Client: My target is a phage protein, and my binder is an antibody Fv.

Target: MSILNELKFIADMCNIPVETGRFSGVPPDIYIVITPLIDLFEVHADNAPGYEVQEARLSLFVKGSYTAIKNAIVRTLLGADFTITDRRYIGHEDDTDYHHYAIDVAKSYEFQLEMEE

Starting design: VH: QVQLVQSGAEVKKPGASVKVSCKGSGYTFWDYDMHWVRQAPGQRLEWIGEIDPAVRPAYYNQKFKGRVTLTVDISASTAYMELSSLRSEDTAVYYCARLPSGFGPYVGEAVWGQGTLVTVSS VL: DVVMTQSPLSLPVTPGEPASISCRSSQSLVLLINYNYLNWYLQKPGQSPQLLIYGASNRDSGVPDRFSGSGSGTDFTLKISRVEAEDVGVYYCMQDLELPYTFGQGTKVEIK

Predicted structure:
Amino acid sequence: MSILNELKFIADMCNIPVETGRFSGVPPDIYIVITPLIDLFEVHADNAPGYEVQEARLSLFVKGSYTAIKNAIVRTLLGADFTITDRRYIGHEDDTDYHHYAIDVAKSYEFQLEMEE
Amino acid sequence: QVQLVQSGAEVKKPGASVKVSCKGSGYTFWDYDMHWVRQAPGQRLEWIGEIDPAVRPAYYNQKFKGRVTLTVDISASTAYMELSSLRSEDTAVYYCARLPSGFGPYVGEAVWGQGTLVTVSS
Amino acid sequence: DVVMTQSPLSLPVTPGEPASISCRSSQSLVLLINYNYLNWYLQKPGQSPQLLIYGASNRDSGVPDRFSGSGSGTDFTLKISRVEAEDVGVYYCMQDLELPYTFGQGTKVEIK
């Protein structure tokens, strides 16, 4: 499994906390939630190695101005060869004061050769 | 090669509207926000707003709130800026631009349109 | 709005000499990763702006190495180590951290 690991690496590179459980105390002003979506296989009849398309949602939560962070994340994802399959502003959570922006990404991974052992 | 090509100069009367087009080529139009900037004669550059070519709302400089509308046509790789209730002080060169963003090795290329002169006079 | 203040506003230079332009923001331009959301543009007469420096200190592709940017937080500097005739025009700093994005007044560089 590599899309979730790569996205976590991207978030770490941008120095943005990734939500992995409950925050102790007050949640950070900026954080990301990564949600796996779909794994699709592309199999060839000639027994050549196949590819697996993995998809995930990157949910960005920001108090205050979010545009610079969102743009930097989008550009970083494109530079790391992700395909952006959807992106949208979800809304503002009045109770918590977060802006919520969602980015859906896809990337192809080679079928696991080590699984054939 | 990334290019932004804008529509031609316009002359308008006060109270009219103008719609400037900006056609992008050489890149995936969906992937990048489009910005609009103007420059009145002898003045500094002034940011008007931005639009995500995906399905999210445009963001506007509050100075222009209610008079500017940004839209896109993804299938035509074209962004539009419409400015209504024109005043003589709206006389300026209007630019579309793709601005740099990203971290480390993932810096995006900055690209500006050639500019569209809009003249507002009676 | 973040106010961007440039100094000087007019800078006559002799070719081959260094030049320095200051830009000050009304608030810090650093957010999460110690990245400064400060860009420098050159607008040559009759042309669209062209990017010189992004992130305070990174030269855009194709920009000569006589251009350098420095600074952090609220105080930024663009330096030209040896001014050439093609460097004339108006230089703008720009912040792209907080909406609305804002530009400095511009510094007109011209050969004396």

Where does the antibody sit?

Consultant: It covers a helical stretch from T67 to A80, neighbouring strand residues including I84, R87 and Y89, and a patch from M13 to I16. Numbering is sequential along each chain. Antibody residues are marked heavy or light, and unmarked ones belong to the target. All structures and binding outcomes here are computer predictions, not measurements.

Client: What does heavy D31I/light Y37S do?

Consultant: Heavy D31 rests against L78 and makes a backbone hydrogen bond to R87, while light Y37 contacts A68. Predicted affinity is about the same, so the parent sequence, meaning the best design so far, stays. Heavy I31 keeps both contacts, but light S37 loses A68 and light L31 loses I30. The changes could each be neutral or could offset one another.

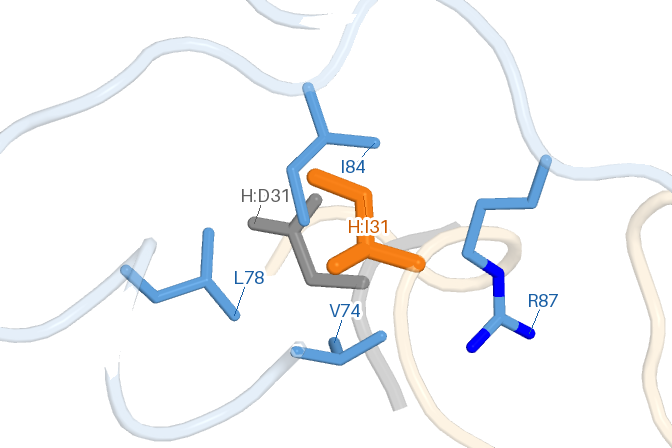
Heavy D31I beside V74, L78, I84 and R87, with the old side chain gray, the new one orange and target residues blue. The close-ups each come from a single predicted structure, whose polar contacts are dashed; the text goes by what most predictions agree on, which may be fewer bonds.

Client: And heavy F103Y?

Consultant: Heavy F103, in CDR-H3, lies against C14 and A72. This design is expected to be a weaker binder. It has no reliable modelled placement, but the added hydroxyl may be costly to bury in a largely nonpolar patch.

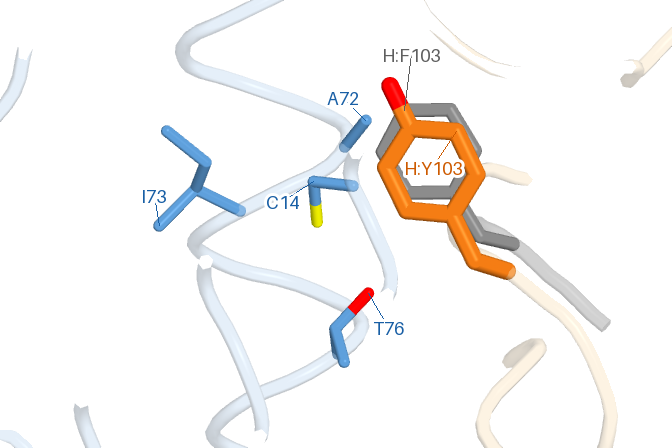
Heavy F103Y with target C14, A72, I73 and T76.

Client: What about heavy D31W?

Consultant: This replaces the CDR-H1 aspartate touching L78 and R87. Predicted affinity rises, and the design becomes the parent sequence. Tryptophan keeps those contacts and reaches I84, while heavy F103 gains I73. A broad ring probably spans the hydrophobic L78 and I84 better than aspartate or isoleucine can.

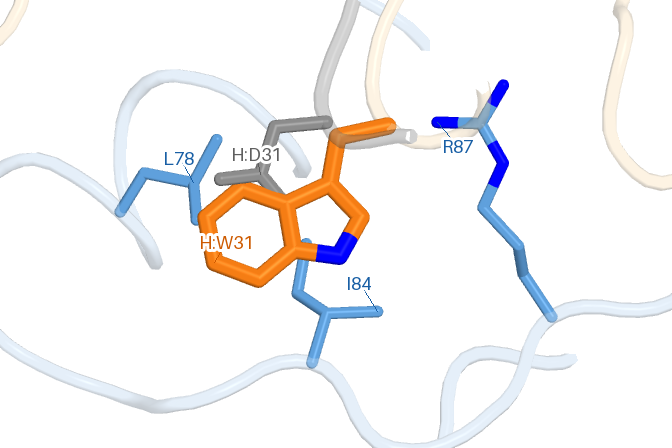
Heavy D31W with target L78, I84 and R87.

Client: How does heavy Y106H fare?

Consultant: Heavy Y106, in CDR-H3, spreads over M13, T76, G79 and A80. Predicted affinity falls sharply. The new contacts are uncertain, though the smaller, more polar histidine plausibly covers that surface less well.

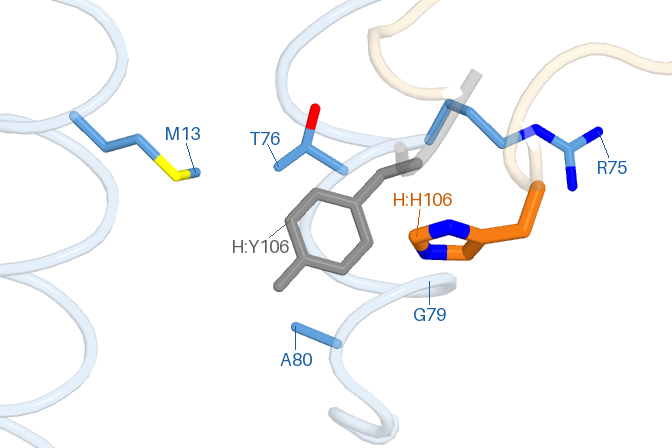
Heavy Y106H overlaid on the earlier design's pose, near M13, R75, T76, G79 and A80.

Client: What happens with heavy Y59G/light L32Y?

Consultant: Heavy Y59 hydrogen-bonds to Y66 and leans on Y66 and T67; light L32 touches I16 and I69. Predicted binding is much weaker, with no dependable structure for the complex. Glycine removes a contacting ring and the new tyrosine may crowd its neighbours, but their effects cannot be separated.

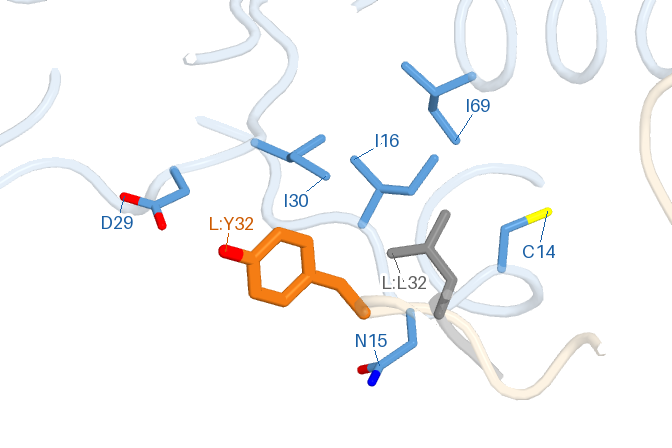
Light L32Y overlaid on the earlier design's pose, near N15, I16, I30 and I69.

Client: And heavy Y59K alone?

Consultant: It replaces the same CDR-H2 tyrosine beside Y66 and T67. The design is predicted to bind far worse, and its placement is unclear. Both designs lacking this tyrosine suffer, suggesting that its ring, its hydrogen bond or both matter.

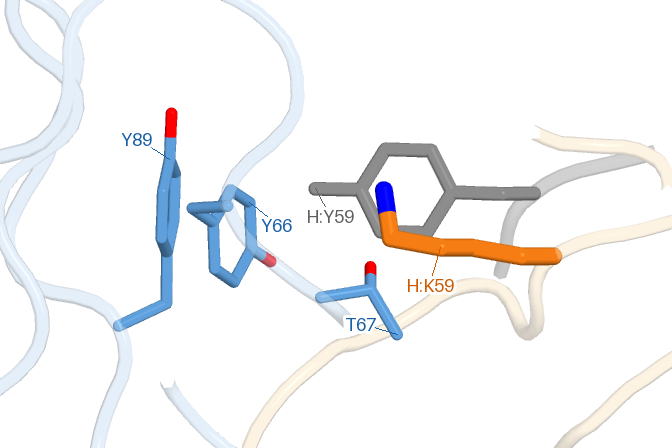
Heavy Y59K with target Y66, T67 and Y89.

Client: What about heavy Y32D/G102M?

Consultant: Heavy Y32 sits against L78, while heavy G102 only grazes A72, R75 and T76. Predicted affinity decreases greatly. There are no trustworthy new contacts to inspect. Aspartate may sacrifice hydrophobic contact, methionine may not fit where glycine does, or both.

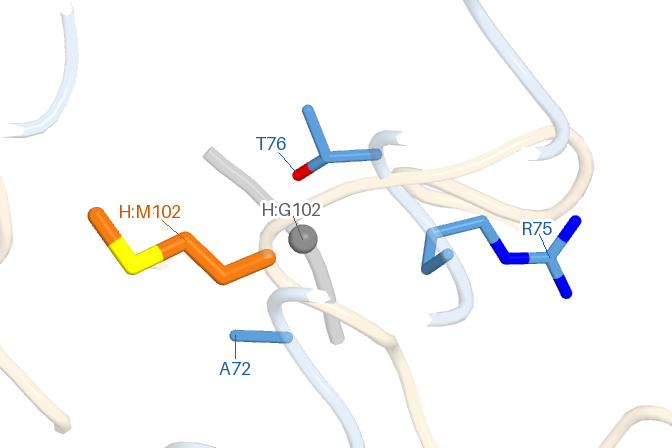
Heavy G102M overlaid on the earlier design's pose, near A72, R75 and T76.

Client: How does heavy Y32E compare with the parent sequence?

Consultant: Here only the tyrosine on L78 changes. Predicted binding is weaker, and the bound geometry is uncertain. A negative charge might seem suited to nearby R75 and R87, but it apparently cannot make up for the ring.

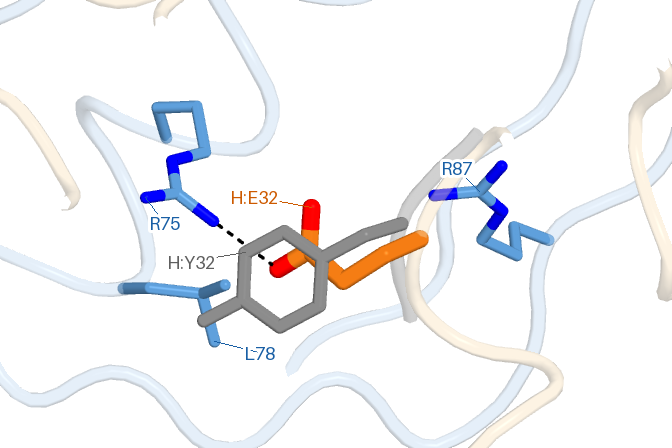
Heavy Y32E with target R75, L78 and R87.

Client: What does light Y37H do?

Consultant: In the parent sequence, this CDR-L1 tyrosine just brushes A68, I69 and A72. The design is expected to be a much weaker binder, with no reliable placement. Such faint contacts do not explain the loss, especially as serine here is tolerated alongside heavy D31I.

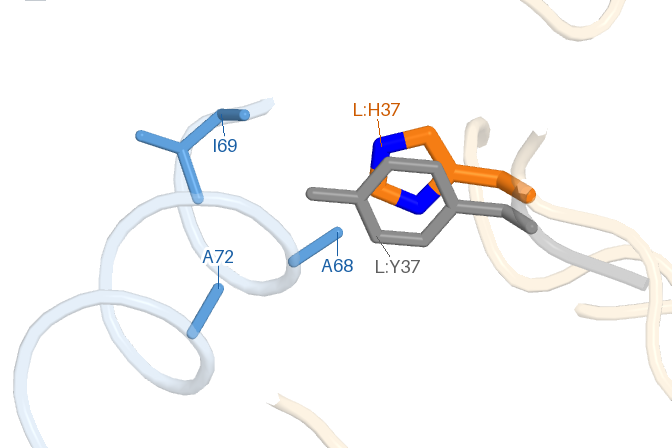
Light Y37H with target A68, I69 and A72.

Client: And heavy P53L/G102D?

Consultant: Heavy P53 has no consistent target contact, and heavy G102 skims A72, R75 and T76. Predicted affinity falls steeply, leaving the arrangement unresolved. As with methionine, a side chain at heavy 102 may crowd the helix, but losing the proline could also reshape CDR-H2.

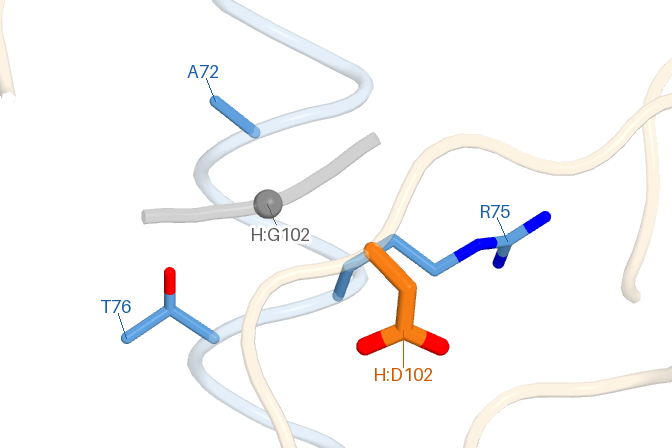
Heavy G102D with target A72, R75 and T76.

Client: What comes of heavy P57K?

Consultant: Heavy P57, in CDR-H2, makes only glancing contact with Y66 and Y89. Predicted affinity increases greatly, so this change joins heavy D31W in the parent sequence. Lysine lies against Y89, heavy E50 gains a hydrogen bond to N71, and heavy V55 meets Y101. Replacing the rigid proline may let the loop settle, with lysine's long hydrocarbon stem suiting the aromatic ring. No new salt bridge appears.

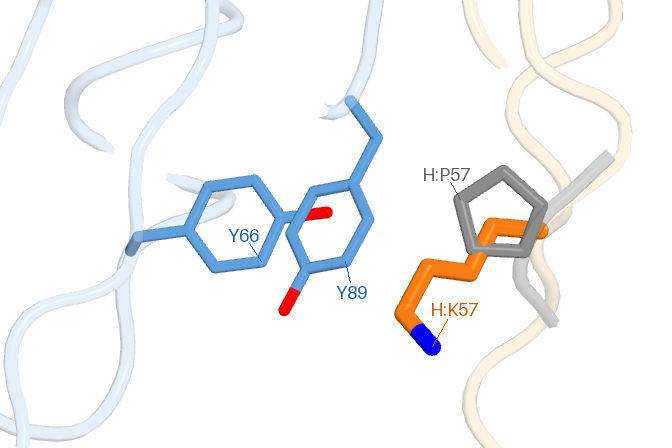
Heavy P57K with target Y66 and Y89.

Client: What about heavy Y32R?

Consultant: Heavy Y32 still rests on L78. This design is predicted to bind much worse. Arginine keeps that contact but brings its positive charge close to R75, so repulsion is a likely cause. Nearby, heavy W30 trades packing on R87 for T85, and heavy D33 loses its hydrogen bond to N71. Heavy W31 gains packing on I84 and a hydrogen bond to its backbone, evidently too little to compensate.

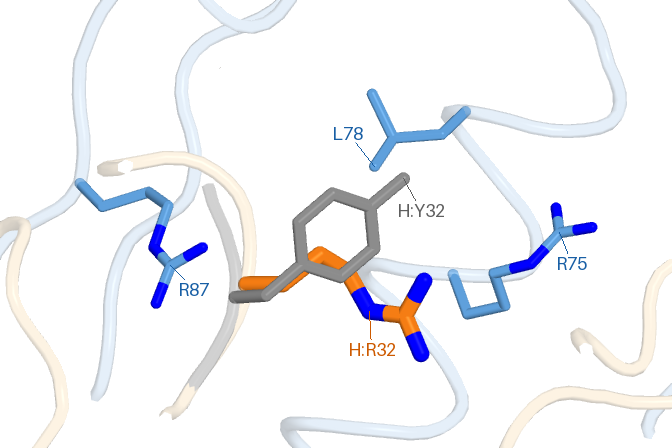
Heavy Y32R with target R75, L78 and R87.

Client: How does heavy H35R/F103L do?

Consultant: Heavy H35 scarcely reaches N71, whereas heavy F103 nestles among C14, I16, A72 and I73, with a backbone hydrogen bond to T76. Predicted binding is far weaker, and no convincing complex emerges. Leucine may underfill the patch, or the bulky arginine may disturb the interface; neither is tested alone.

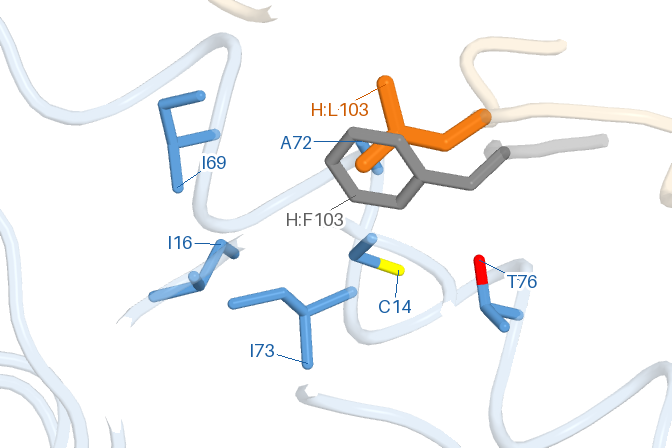
Heavy F103L with target C14, I16, I69, A72, I73 and T76.

Client: And heavy W31Y/light L99P?

Consultant: Heavy W31 contacts L78 and makes the backbone hydrogen bond to R87. Light L99, in CDR-L3, is only marginally in touch with S65 and T67. Predicted affinity rises, and both changes enter the parent sequence. Heavy Y31 keeps the hydrogen bond and covers L78 and I84, while light P99 settles against S65. An aromatic ring again seems to suit heavy 31, and proline may steady its loop, but neither change can take sole credit.

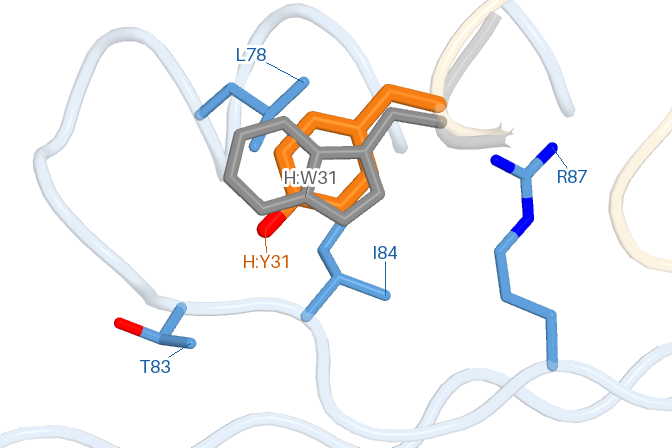
Heavy W31Y with target L78, T83, I84 and R87.

Client: Which design is best overall?

Consultant: That one, which differs from the start by heavy D31Y/heavy P57K/light L99P and is expected to be a far stronger binder.

Its sequence is: VH: QVQLVQSGAEVKKPGASVKVSCKGSGYTFWYYDMHWVRQAPGQRLEWIGEIDPAVRKAYYNQKFKGRVTLTVDISASTAYMELSSLRSEDTAVYYCARLPSGFGPYVGEAVWGQGTLVTVSS VL: DVVMTQSPLSLPVTPGEPASISCRSSQSLVLLINYNYLNWYLQKPGQSPQLLIYGASNRDSGVPDRFSGSGSGTDFTLKISRVEAEDVGVYYCMQDLEPPYTFGQGTKVEIK

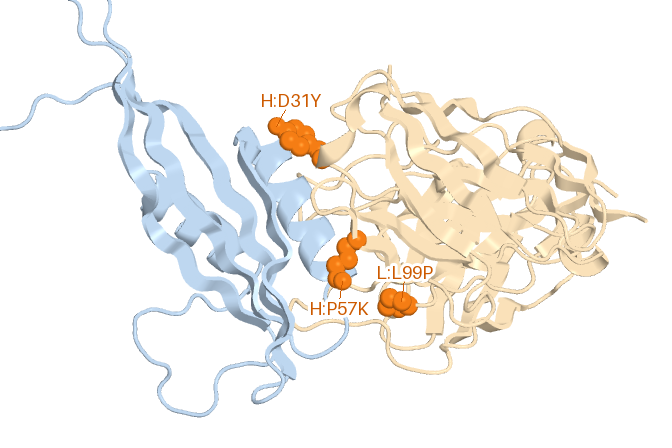
The whole final complex, with the target pale blue, the binder pale orange and side chains that differ from the start as orange spheres.

Client: So what does this target want from a binder?

Consultant: The predictions favor aromatic rings over its nonpolar patches: tyrosine or tryptophan at heavy 31 on L78 and I84, heavy Y32 on R75 and L78, heavy Y59 on Y66, heavy F103 among C14, I16, A72 and I73, and heavy Y106 across M13, T76, G79 and A80. They also favor lysine over proline at heavy 57, beside Y89.

The best model holds a polar network too, although no change tests it directly. Heavy D33 forms a salt bridge with K70, heavy D52 pairs with K70 and R87, and heavy E50 hydrogen-bonds to T67 and N71. Light L31, L32, I33 and P99 add packing through nonpolar side chains.

The predictions disfavor either charge at heavy 32, a hydroxyl on heavy F103, lysine at heavy 59, and histidine at heavy 106 or light 37. They also lean toward keeping glycine at heavy 102, though that evidence comes only from paired changes.